Side-chain changes in a minibinder against a Paraburkholderia surface antigen domain protein

The target was a surface antigen domain-containing protein from Paraburkholderia.

Target sequence: MPLKIRTPLRATQFAGLALAGALLNMNAVAGTSNLGFLNNTPLAYMKQPDMDSLNRAIDSALESKADGETAAWNNHGLGNGVAIDADLTPTQTTTQDQRTCRHLAVTLRAKGQSLDLHPQYCRAGKGKWQLLKRK

Starting binder sequence: DEPLTAEQKKFLDKARFGAIFIHSYPGIDRSIVDWLKRKVAEHREKFKGSKSKELFRTLTKIEDILAD

The two are predicted to dock like this:
């Protein structure tokens, strides 16, 4: 609705311009901070819903899969036009002093590219699985 | 104590995957490791006024993973 015949939109445009200027500065910083070293890997195509879903699948695999048992994951139905899938296989489970550590073999795929990742996770008792660097 | 903002969560999730990537490939170019360290430090400064304890605990965990 044009709020006035004259220029209410012009004032909004000035506010939008100031916001756009700030957003342009933030966008330029965000563009350079978009973890550009991942651009040639399947990680480049992941949007926030995909990351949330994959994180849940990692937790589920660590909780319920035996060493050498593979959980399959994909991003179907999450709104991303790029199909992404992964295989998640726990390995090398150790338990010492109420601390359980597992390695997770992740094969991530998108757009004909494949990426193998080997994170290590540990938890105390039945707590949350925490990402840790490899020993 | 405040929950993570959407911007904070987005950066932390991306930085975790970046850290996983870096440590899955020990021969990775050192400039990539240094770049991610710089980005984490920049975001720690950007978010320094936050009341979220989870934010700062998570930033510290990522920094520890990257310190090697």
């Amino acid at each position: 609705m044009p709020l006035k015949i004259r220029t209410p939109l012009r004032a909004t445009q000035f506010a939008g311009l100031a916001l756009a200027g700030a957003l342009l500065n933030m966008n330029a910083v965000a563009g350079t901070s978009n973890l550009g070293f991942l651009n040639n890997t399947p990680l480049a195509y992941m949007k926030q819903p995909d990351m949330d879903s994959l994180n849940r699948a990692i937790d589920s695999a660590l909780e319920s899969k035996a060493d050498g048992e593979t959980a399959a994951w994909n991003n179907h139905g999450l709104g991303n036009g790029v199909a992404i899938d992964a295989d998640l296989t726990p390995t090398q489970t150790t338990t010492q002093d109420q601390r359980t550590c597992r390695h997770l073999a992740v094969t991530l795929r998108a757009k004909g590219q494949s990426l193998d990742l080997h994170p290590q996770y540990c938890r105390a008792g039945k707590g949350k699985w925490q990402l840790l660097k490899r020993k | 104590d405040e929950p993570l903002t959407a911007e904070q969560k987005k950066f932390l999730d991306k930085a975790r995957f970046g850290a996983i990537f870096i440590h899955s490939y020990p021969g990775i170019d050192r400039s990539i490791v240094d770049w991610l360290k710089r980005k984490v430090a920049e975001h720690r400064e950007k978010f320094k006024g936050s009341k979220s304890k989870e934010l700062f605990r998570t930033l510290t965990k990522i920094e520890d993973i990257l310190a090697d």

Nothing here rests on a binding experiment; every structure and every outcome is a prediction.

Variant 1. We began with the starting design as the baseline and the mutation G18->K, in the binder's first helix, where the glycine only grazed target F37. Predicted affinity was lower. The variant could not be placed on the target with confidence, so there were no new contacts to read. One possibility is that a long, charged side chain had no room beside that aromatic ring. G18 stayed.

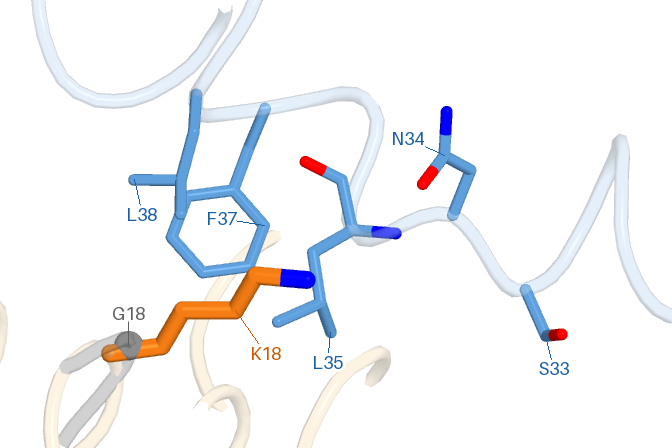
G18->K laid onto the earlier pose, with the old residue in gray, the new one in orange and target residues, including L35, F37 and L38, in blue. The close-ups each come from a single predicted structure, whose polar contacts are dashed; the text counts only contacts that most of the models share.

Variant 2. In the same helix, D13->Y replaced an aspartate that hydrogen-bonded to target Q48 and rested against target M51, but also sat near the negative charge of target D52. This variant was predicted to bind more weakly and was set aside. No reliable pose emerged. Tyrosine removed the like-charge pairing, but its bulk may have cost the hydrogen bond.

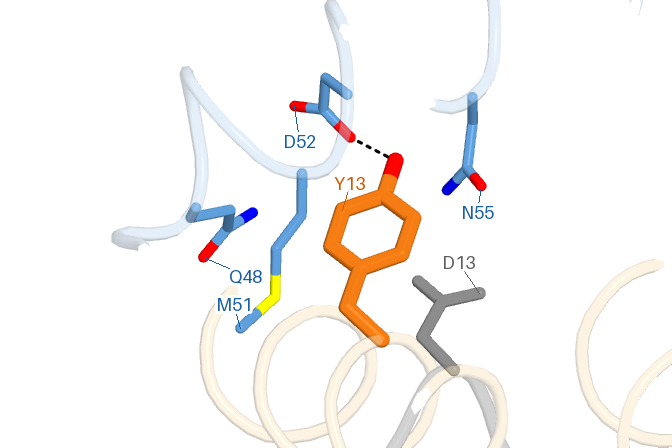
D13->Y beside target Q48, M51, D52 and N55.

Variant 3. D13->S put a small, neutral side chain in place of that same aspartate, next to target Q48, M51 and D52. Again predicted affinity was lower, and the binding geometry was uncertain. With both a large and a small replacement losing ground, bulk alone seemed an unlikely explanation. The aspartate's contacts were probably worth more than any repulsion cost, and the baseline kept it.

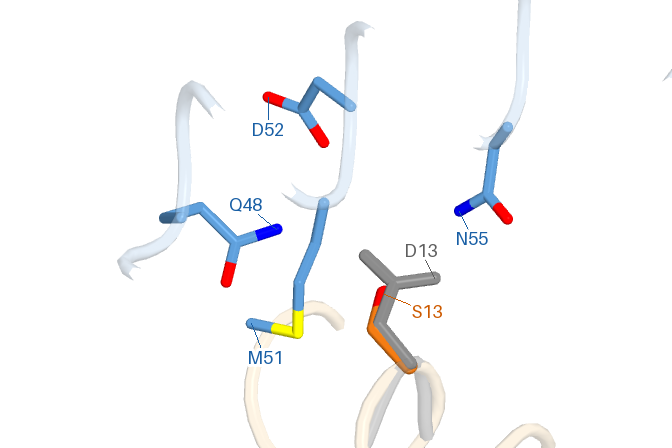
D13->S laid onto the earlier pose, with target Q48, M51, D52 and N55.

Variant 4. Y25->D took us to the loop after the binder's first helix. The tyrosine lay against target L115 and hydrogen-bonded to the backbone of target D116. The mutation lowered predicted affinity and was dropped. There was no dependable pose to inspect, though a carboxylate would plausibly be a poor neighbour for both a leucine and another aspartate.

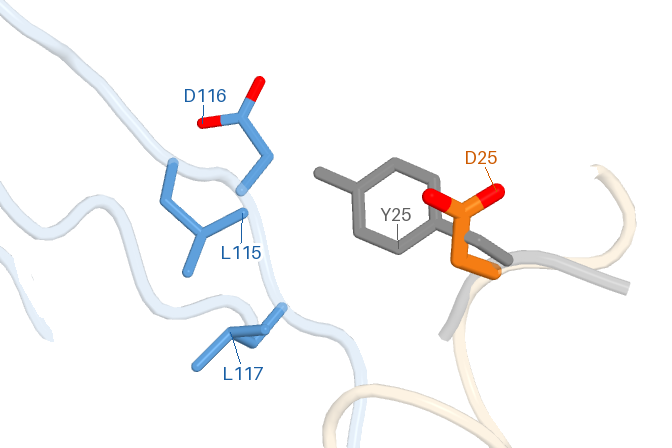
Y25->D laid onto the earlier pose, with target L115, D116 and L117.

Variant 5. F21->I changed a first-helix residue whose ring nestled among target F37, L38, L43, L115 and L117. Predicted affinity was about the same. Isoleucine still reached target F37, L43 and L115, which suggested that this greasy patch could be satisfied by a smaller hydrophobic group and did not strictly need a ring. With no clear gain, F21 remained in the baseline.

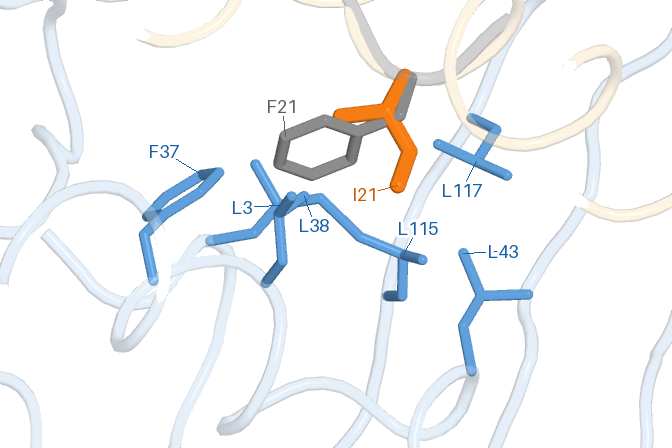
F21->I among target F37, L38, L43, L115 and L117, with the old binder laid onto the new pose.

Variant 6. At the end of the first helix, S24->V replaced a serine that touched target L117 and hydrogen-bonded to the backbone of target H118. The variant was predicted to bind more weakly, and its placement was unresolved. Valine has no hydroxyl and branches close to the main chain, so it may have given up a polar contact while crowding the target's backbone. The serine stayed.

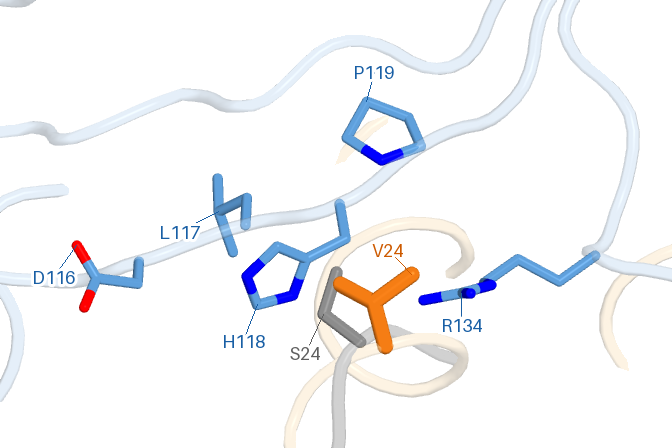
S24->V laid onto the earlier pose, near target D116, L117, H118 and P119.

Variant 7. Toward the other end of that helix, K10->Y exchanged a lysine that only brushed target Q48. Predicted affinity was much higher. The tyrosine settled against target M51, and its backbone hydrogen-bonded to target Q48. The binder also shifted, bringing its K9 against target Q48 and letting its K14 hydrogen-bond to the backbone of target L43. Aromatic rings pair well with methionine, and the gain probably came from that packing together with the reseating of the helix. This variant became the baseline.

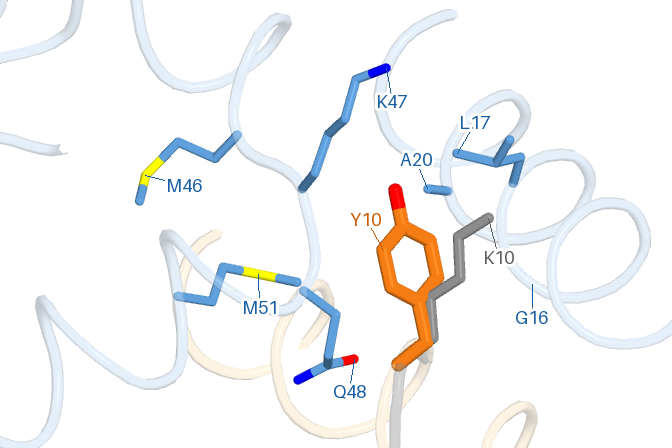
K10->Y near target M46, K47, Q48 and M51, with the old binder laid onto the new pose.

Variant 8. Next door, F11->N swapped a phenylalanine with no lasting target contact for a small polar residue. This one was predicted to bind far more weakly than the new baseline and was discarded. It gave no trustworthy pose, and interface contacts did not explain the loss. The ring may have supported the binder's own fold, and asparagine is also a relatively poor helix former.

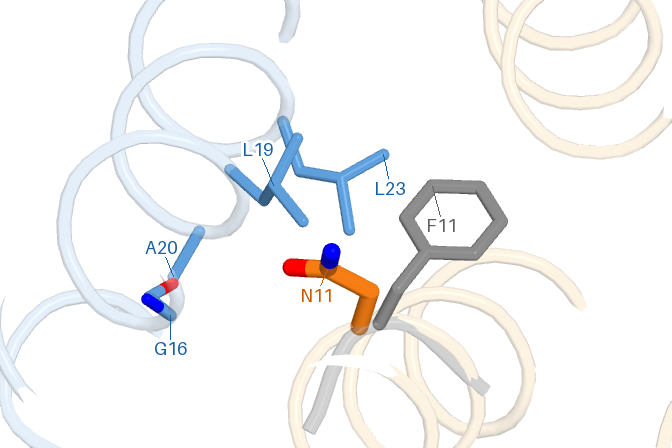
F11->N laid onto the earlier pose, with target G16, L19, A20 and L23.

Variant 9. In the binder's second helix, V33->I slightly enlarged a residue that had no regular contact with the target. Predicted affinity was essentially unchanged. The pose moved, but isoleucine found no steady partner on the target either. A conservative change outside the contact surface apparently mattered little, and the baseline kept its valine.

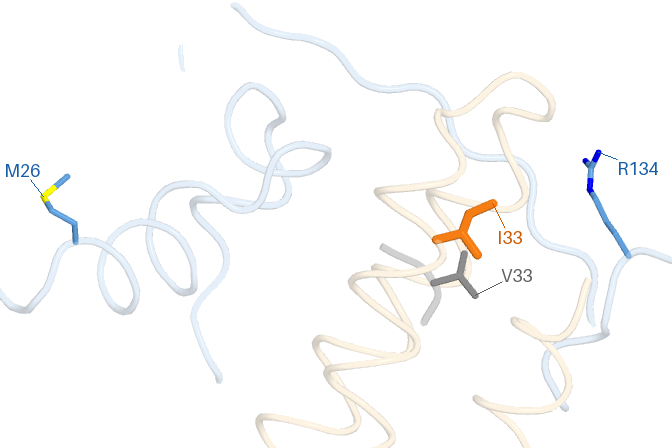
V33->I, shown with target M26 and R134.

Variant 10. S24->I returned to the serine, which in this baseline lay against target L117 and H118 and still hydrogen-bonded to the H118 backbone. Predicted affinity was far lower, and the complex could not be modelled with confidence. Like valine, isoleucine is beta-branched and lacks a hydroxyl. Together, the results suggested that this spot suited a small polar residue, although they did not separate size from hydrogen bonding. S24 was retained.

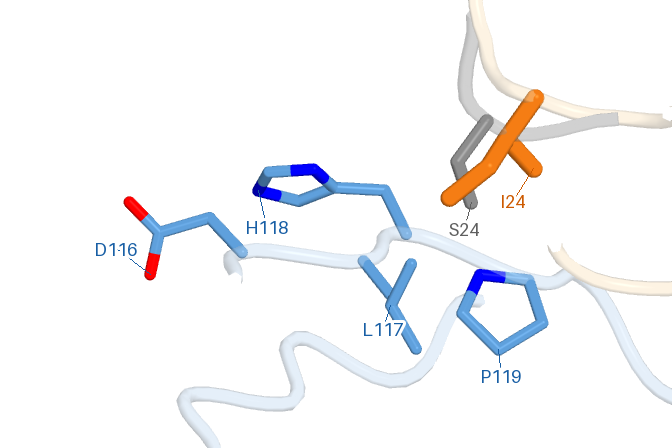
S24->I beside target D116, L117, H118 and P119.

Variant 11. H43->D introduced a negative charge into the binder's second helix, where the histidine made no persistent target contact. The variant was predicted to bind more weakly and was not kept. The binder shifted, yet the aspartate did not engage the target either. The contacts offered no explanation; an effect on helix stability or overall charge was only a guess.

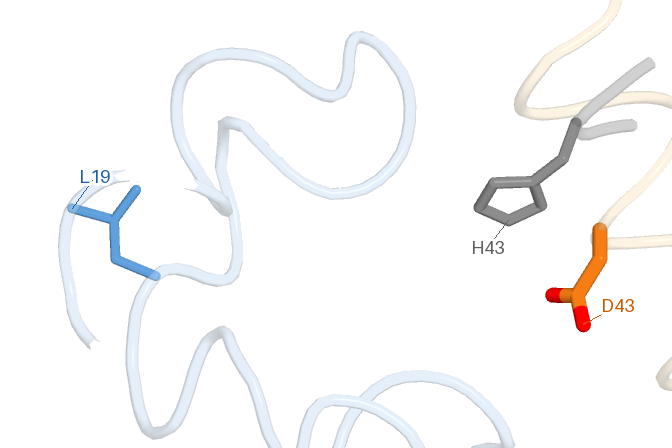
H43->D, shown with target L19.

Variant 12. D13->E kept the charge and added a methylene to the residue that hydrogen-bonded to target Q48, touched target M51 and sat near target D52. Predicted affinity was much lower, with no credible pose. The longer side chain may have spoiled the hydrogen-bond geometry or carried its charge closer to target D52. Taken with tyrosine and serine, this pointed to a need for aspartate's particular reach and chemistry, and D13 stayed.

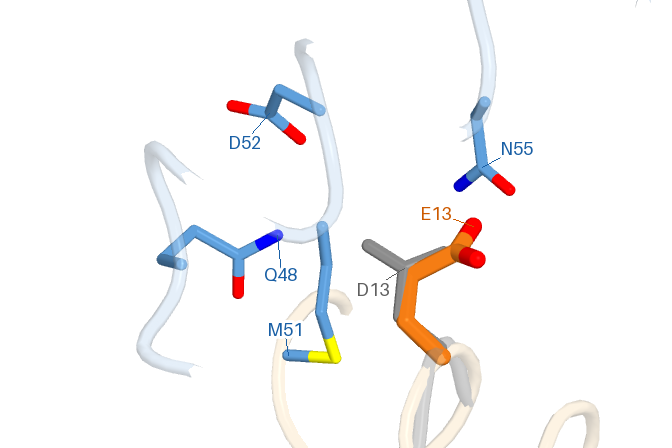
D13->E laid onto the earlier pose, with target Q48, M51, D52 and N55.

Variant 13. Late in the first helix, H23->L replaced a histidine that merely skimmed target H118, P119, Q120 and R134. The variant was predicted to bind more tightly. Leucine packed against target L131, and as the pose adjusted, binder W35 gained a contact with target L38. The likely benefit was a definite hydrophobic contact in place of loose ones, perhaps helped by leucine's preference for helices. The baseline now carried both Y10 and L23.

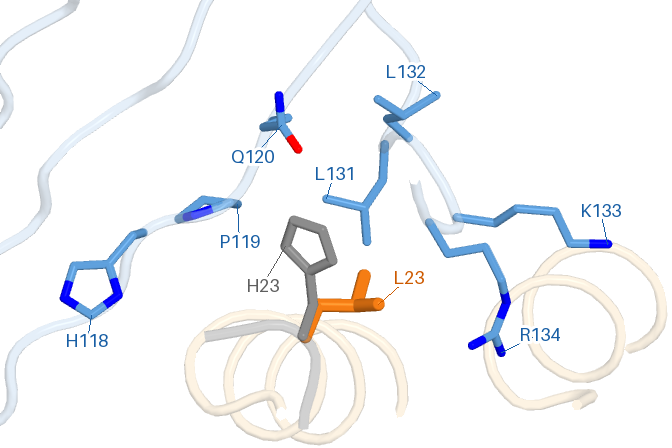
H23->L near target H118, P119, Q120, L131 and R134.

Variant 14. In the loop between the binder's first and second helices, I28->N made a hydrophobic residue polar. The isoleucine had no stable contact with the target. Predicted affinity came out lower. Asparagine had none either, but the binder moved and its W35 lost contact with target L38. I28 may have helped position the second helix from within the binder, and it was left in place.

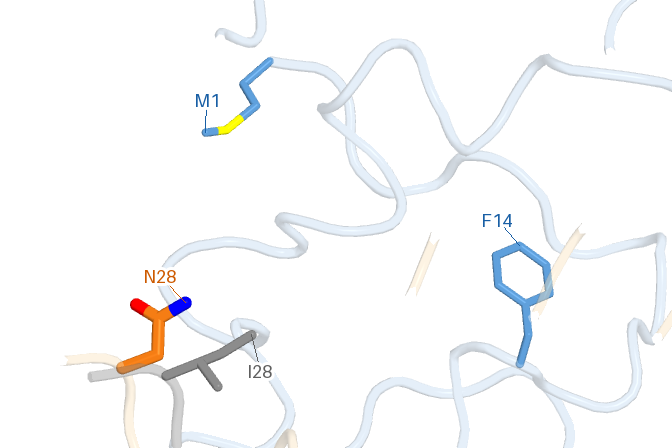
I28->N, shown with target M1 and F14.

Variant 15. Y25->V revisited the loop tyrosine, whose remaining contact in this baseline was the hydrogen bond to the backbone of target D116. Predicted affinity hardly changed. Valine only grazed target R134, and in the shifted pose binder W35 left target L38. However, binder L36 now met target L35 and F37, and the backbone of binder A67 hydrogen-bonded to target K133. These gains may have offset the losses. The earlier aspartate result therefore perhaps reflected added charge more than a missing ring, though the baselines differed. Y25 stayed.

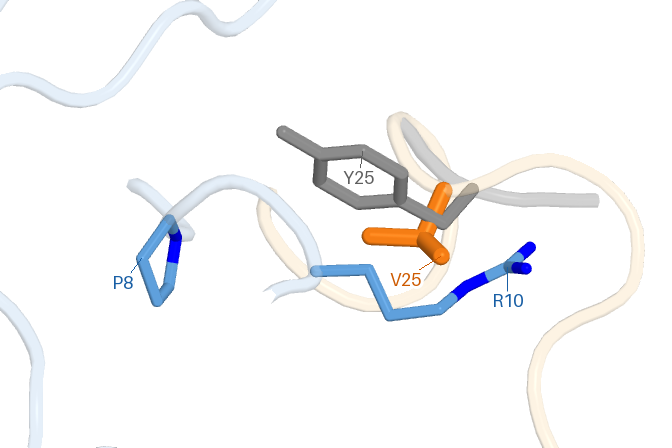
Y25->V with target P8 and R10, and the old binder laid onto the new pose.

Variant 16. Back in the first helix, K14->R altered the lysine that hydrogen-bonded to the backbone of target L43 and lay along target M51. The variant was predicted to bind about as tightly as the baseline. Arginine kept both interactions, although the pose moved and binder W35 lost target L38. Either long, positively charged side chain seemed able to do the job, and the lysine was carried forward.

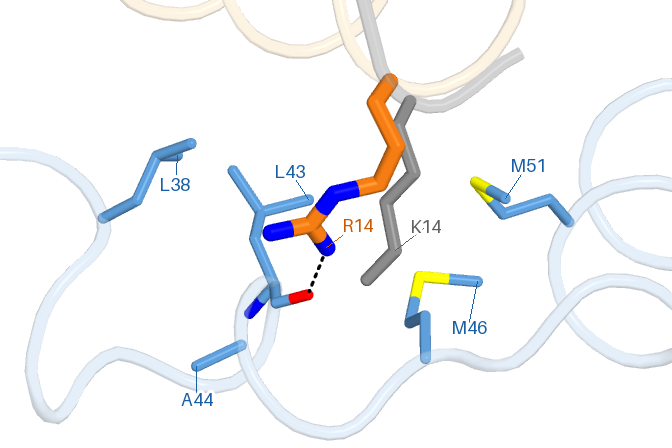
K14->R near target L38, L43, A44, M46 and M51.

Variant 17. F21->K placed a charge where the phenylalanine now rested against target F37, L115 and L117. Predicted affinity was lower. In an altered pose, lysine touched target F37 and L117 and hydrogen-bonded to the F37 backbone, but no longer reached target L115. That bond probably could not repay the cost of bringing a charge into a nonpolar patch, a reading consistent with the tolerance for isoleucine. The baseline kept F21.

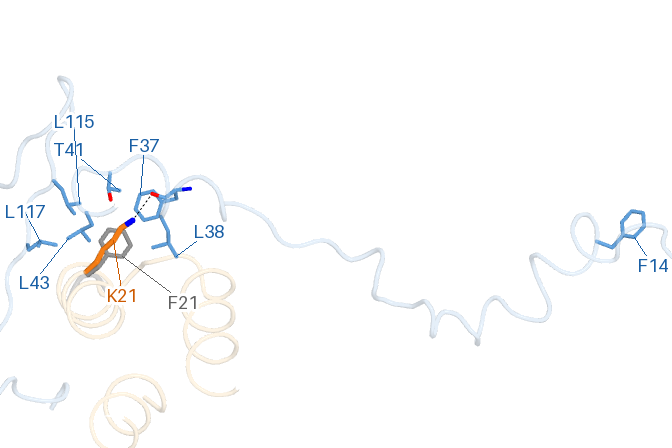
F21->K among target F37, L38, L43, L115 and L117.

Variant 18. K14->V shortened the side chain that touched target M51 and reached the backbone of target L43. This variant was predicted to bind more weakly and was not adopted. Valine packed against target L35 and M51, but the backbone hydrogen bond was gone. As the binder shifted, its D13 gained a hydrogen bond to target N55 and its W35 lost target L38. Arginine had lost that W35 contact too without a clear penalty, so the missing long, charged donor was the likelier cause.

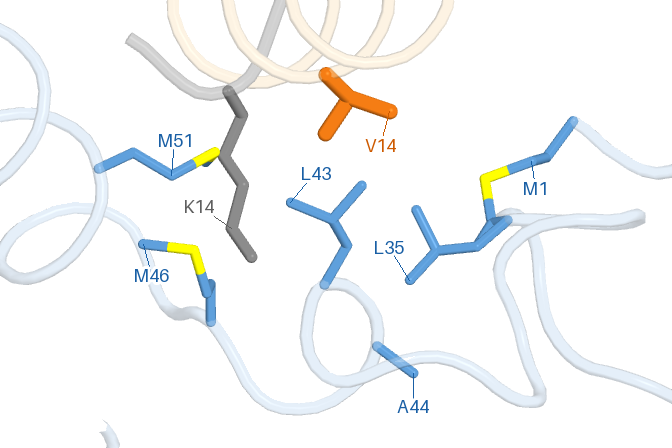
K14->V near target L35, L43, A44, M46 and M51.

Variant 19. I20->F enlarged a first-helix residue that sat among target L117, P119 and L131. Predicted affinity was far lower, and no convincing pose was found. Since both side chains are hydrophobic, shape was the probable issue: a rigid ring may not have fitted the space that isoleucine filled. I20 stayed.

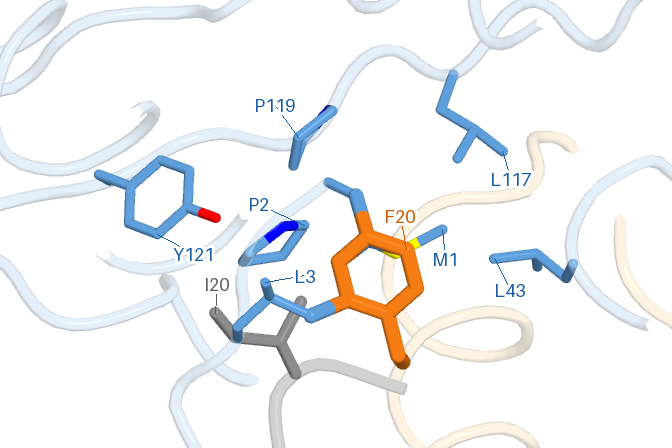
I20->F near target L43, L117, P119 and Y121.

The best design overall was variant 13, which combined K10->Y with H23->L and was predicted to bind much more tightly than the starting design.

Final binder sequence: DEPLTAEQKYFLDKARFGAIFILSYPGIDRSIVDWLKRKVAEHREKFKGSKSKELFRTLTKIEDILAD

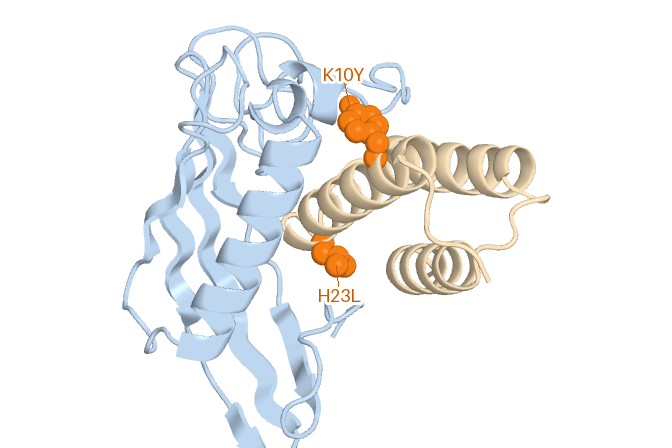
The whole final complex, with the target in pale blue, the binder in pale orange and the side chains that differ from the start as orange spheres.

So what did this target want from a binder? The predictions favored a first helix with a hydrophobic face. Binder F17, never varied, lay against target L43, M51, L54 and N55. Binder I20 fitted among target L117, P119 and L131, while binder position 21 accepted phenylalanine or isoleucine against target F37 and L115. The gains in predicted affinity came from extending that face at either end, with tyrosine at position 10 on target M51 and leucine at position 23 on target L131. Binder I32, W35 and I65 added packing from the other helices, though their importance went untested.

Around that face, the predictions favored polar side chains of a particular length: aspartate at binder position 13 for target Q48, lysine or arginine at 14 for the backbone of target L43, and serine at 24 for the backbone of target H118. Binder K9, also untested, formed a salt bridge with target D52.

The changes to avoid in the binder, by these predictions, were lysine at 18 or 21, aspartate at 25, phenylalanine at 20, beta-branched hydrophobic residues at 14 or 24, and even the seemingly mild glutamate at 13. They also favored keeping binder F11, I28 and H43, where the replacements tried lowered predicted affinity although none of those residues steadily touched the target.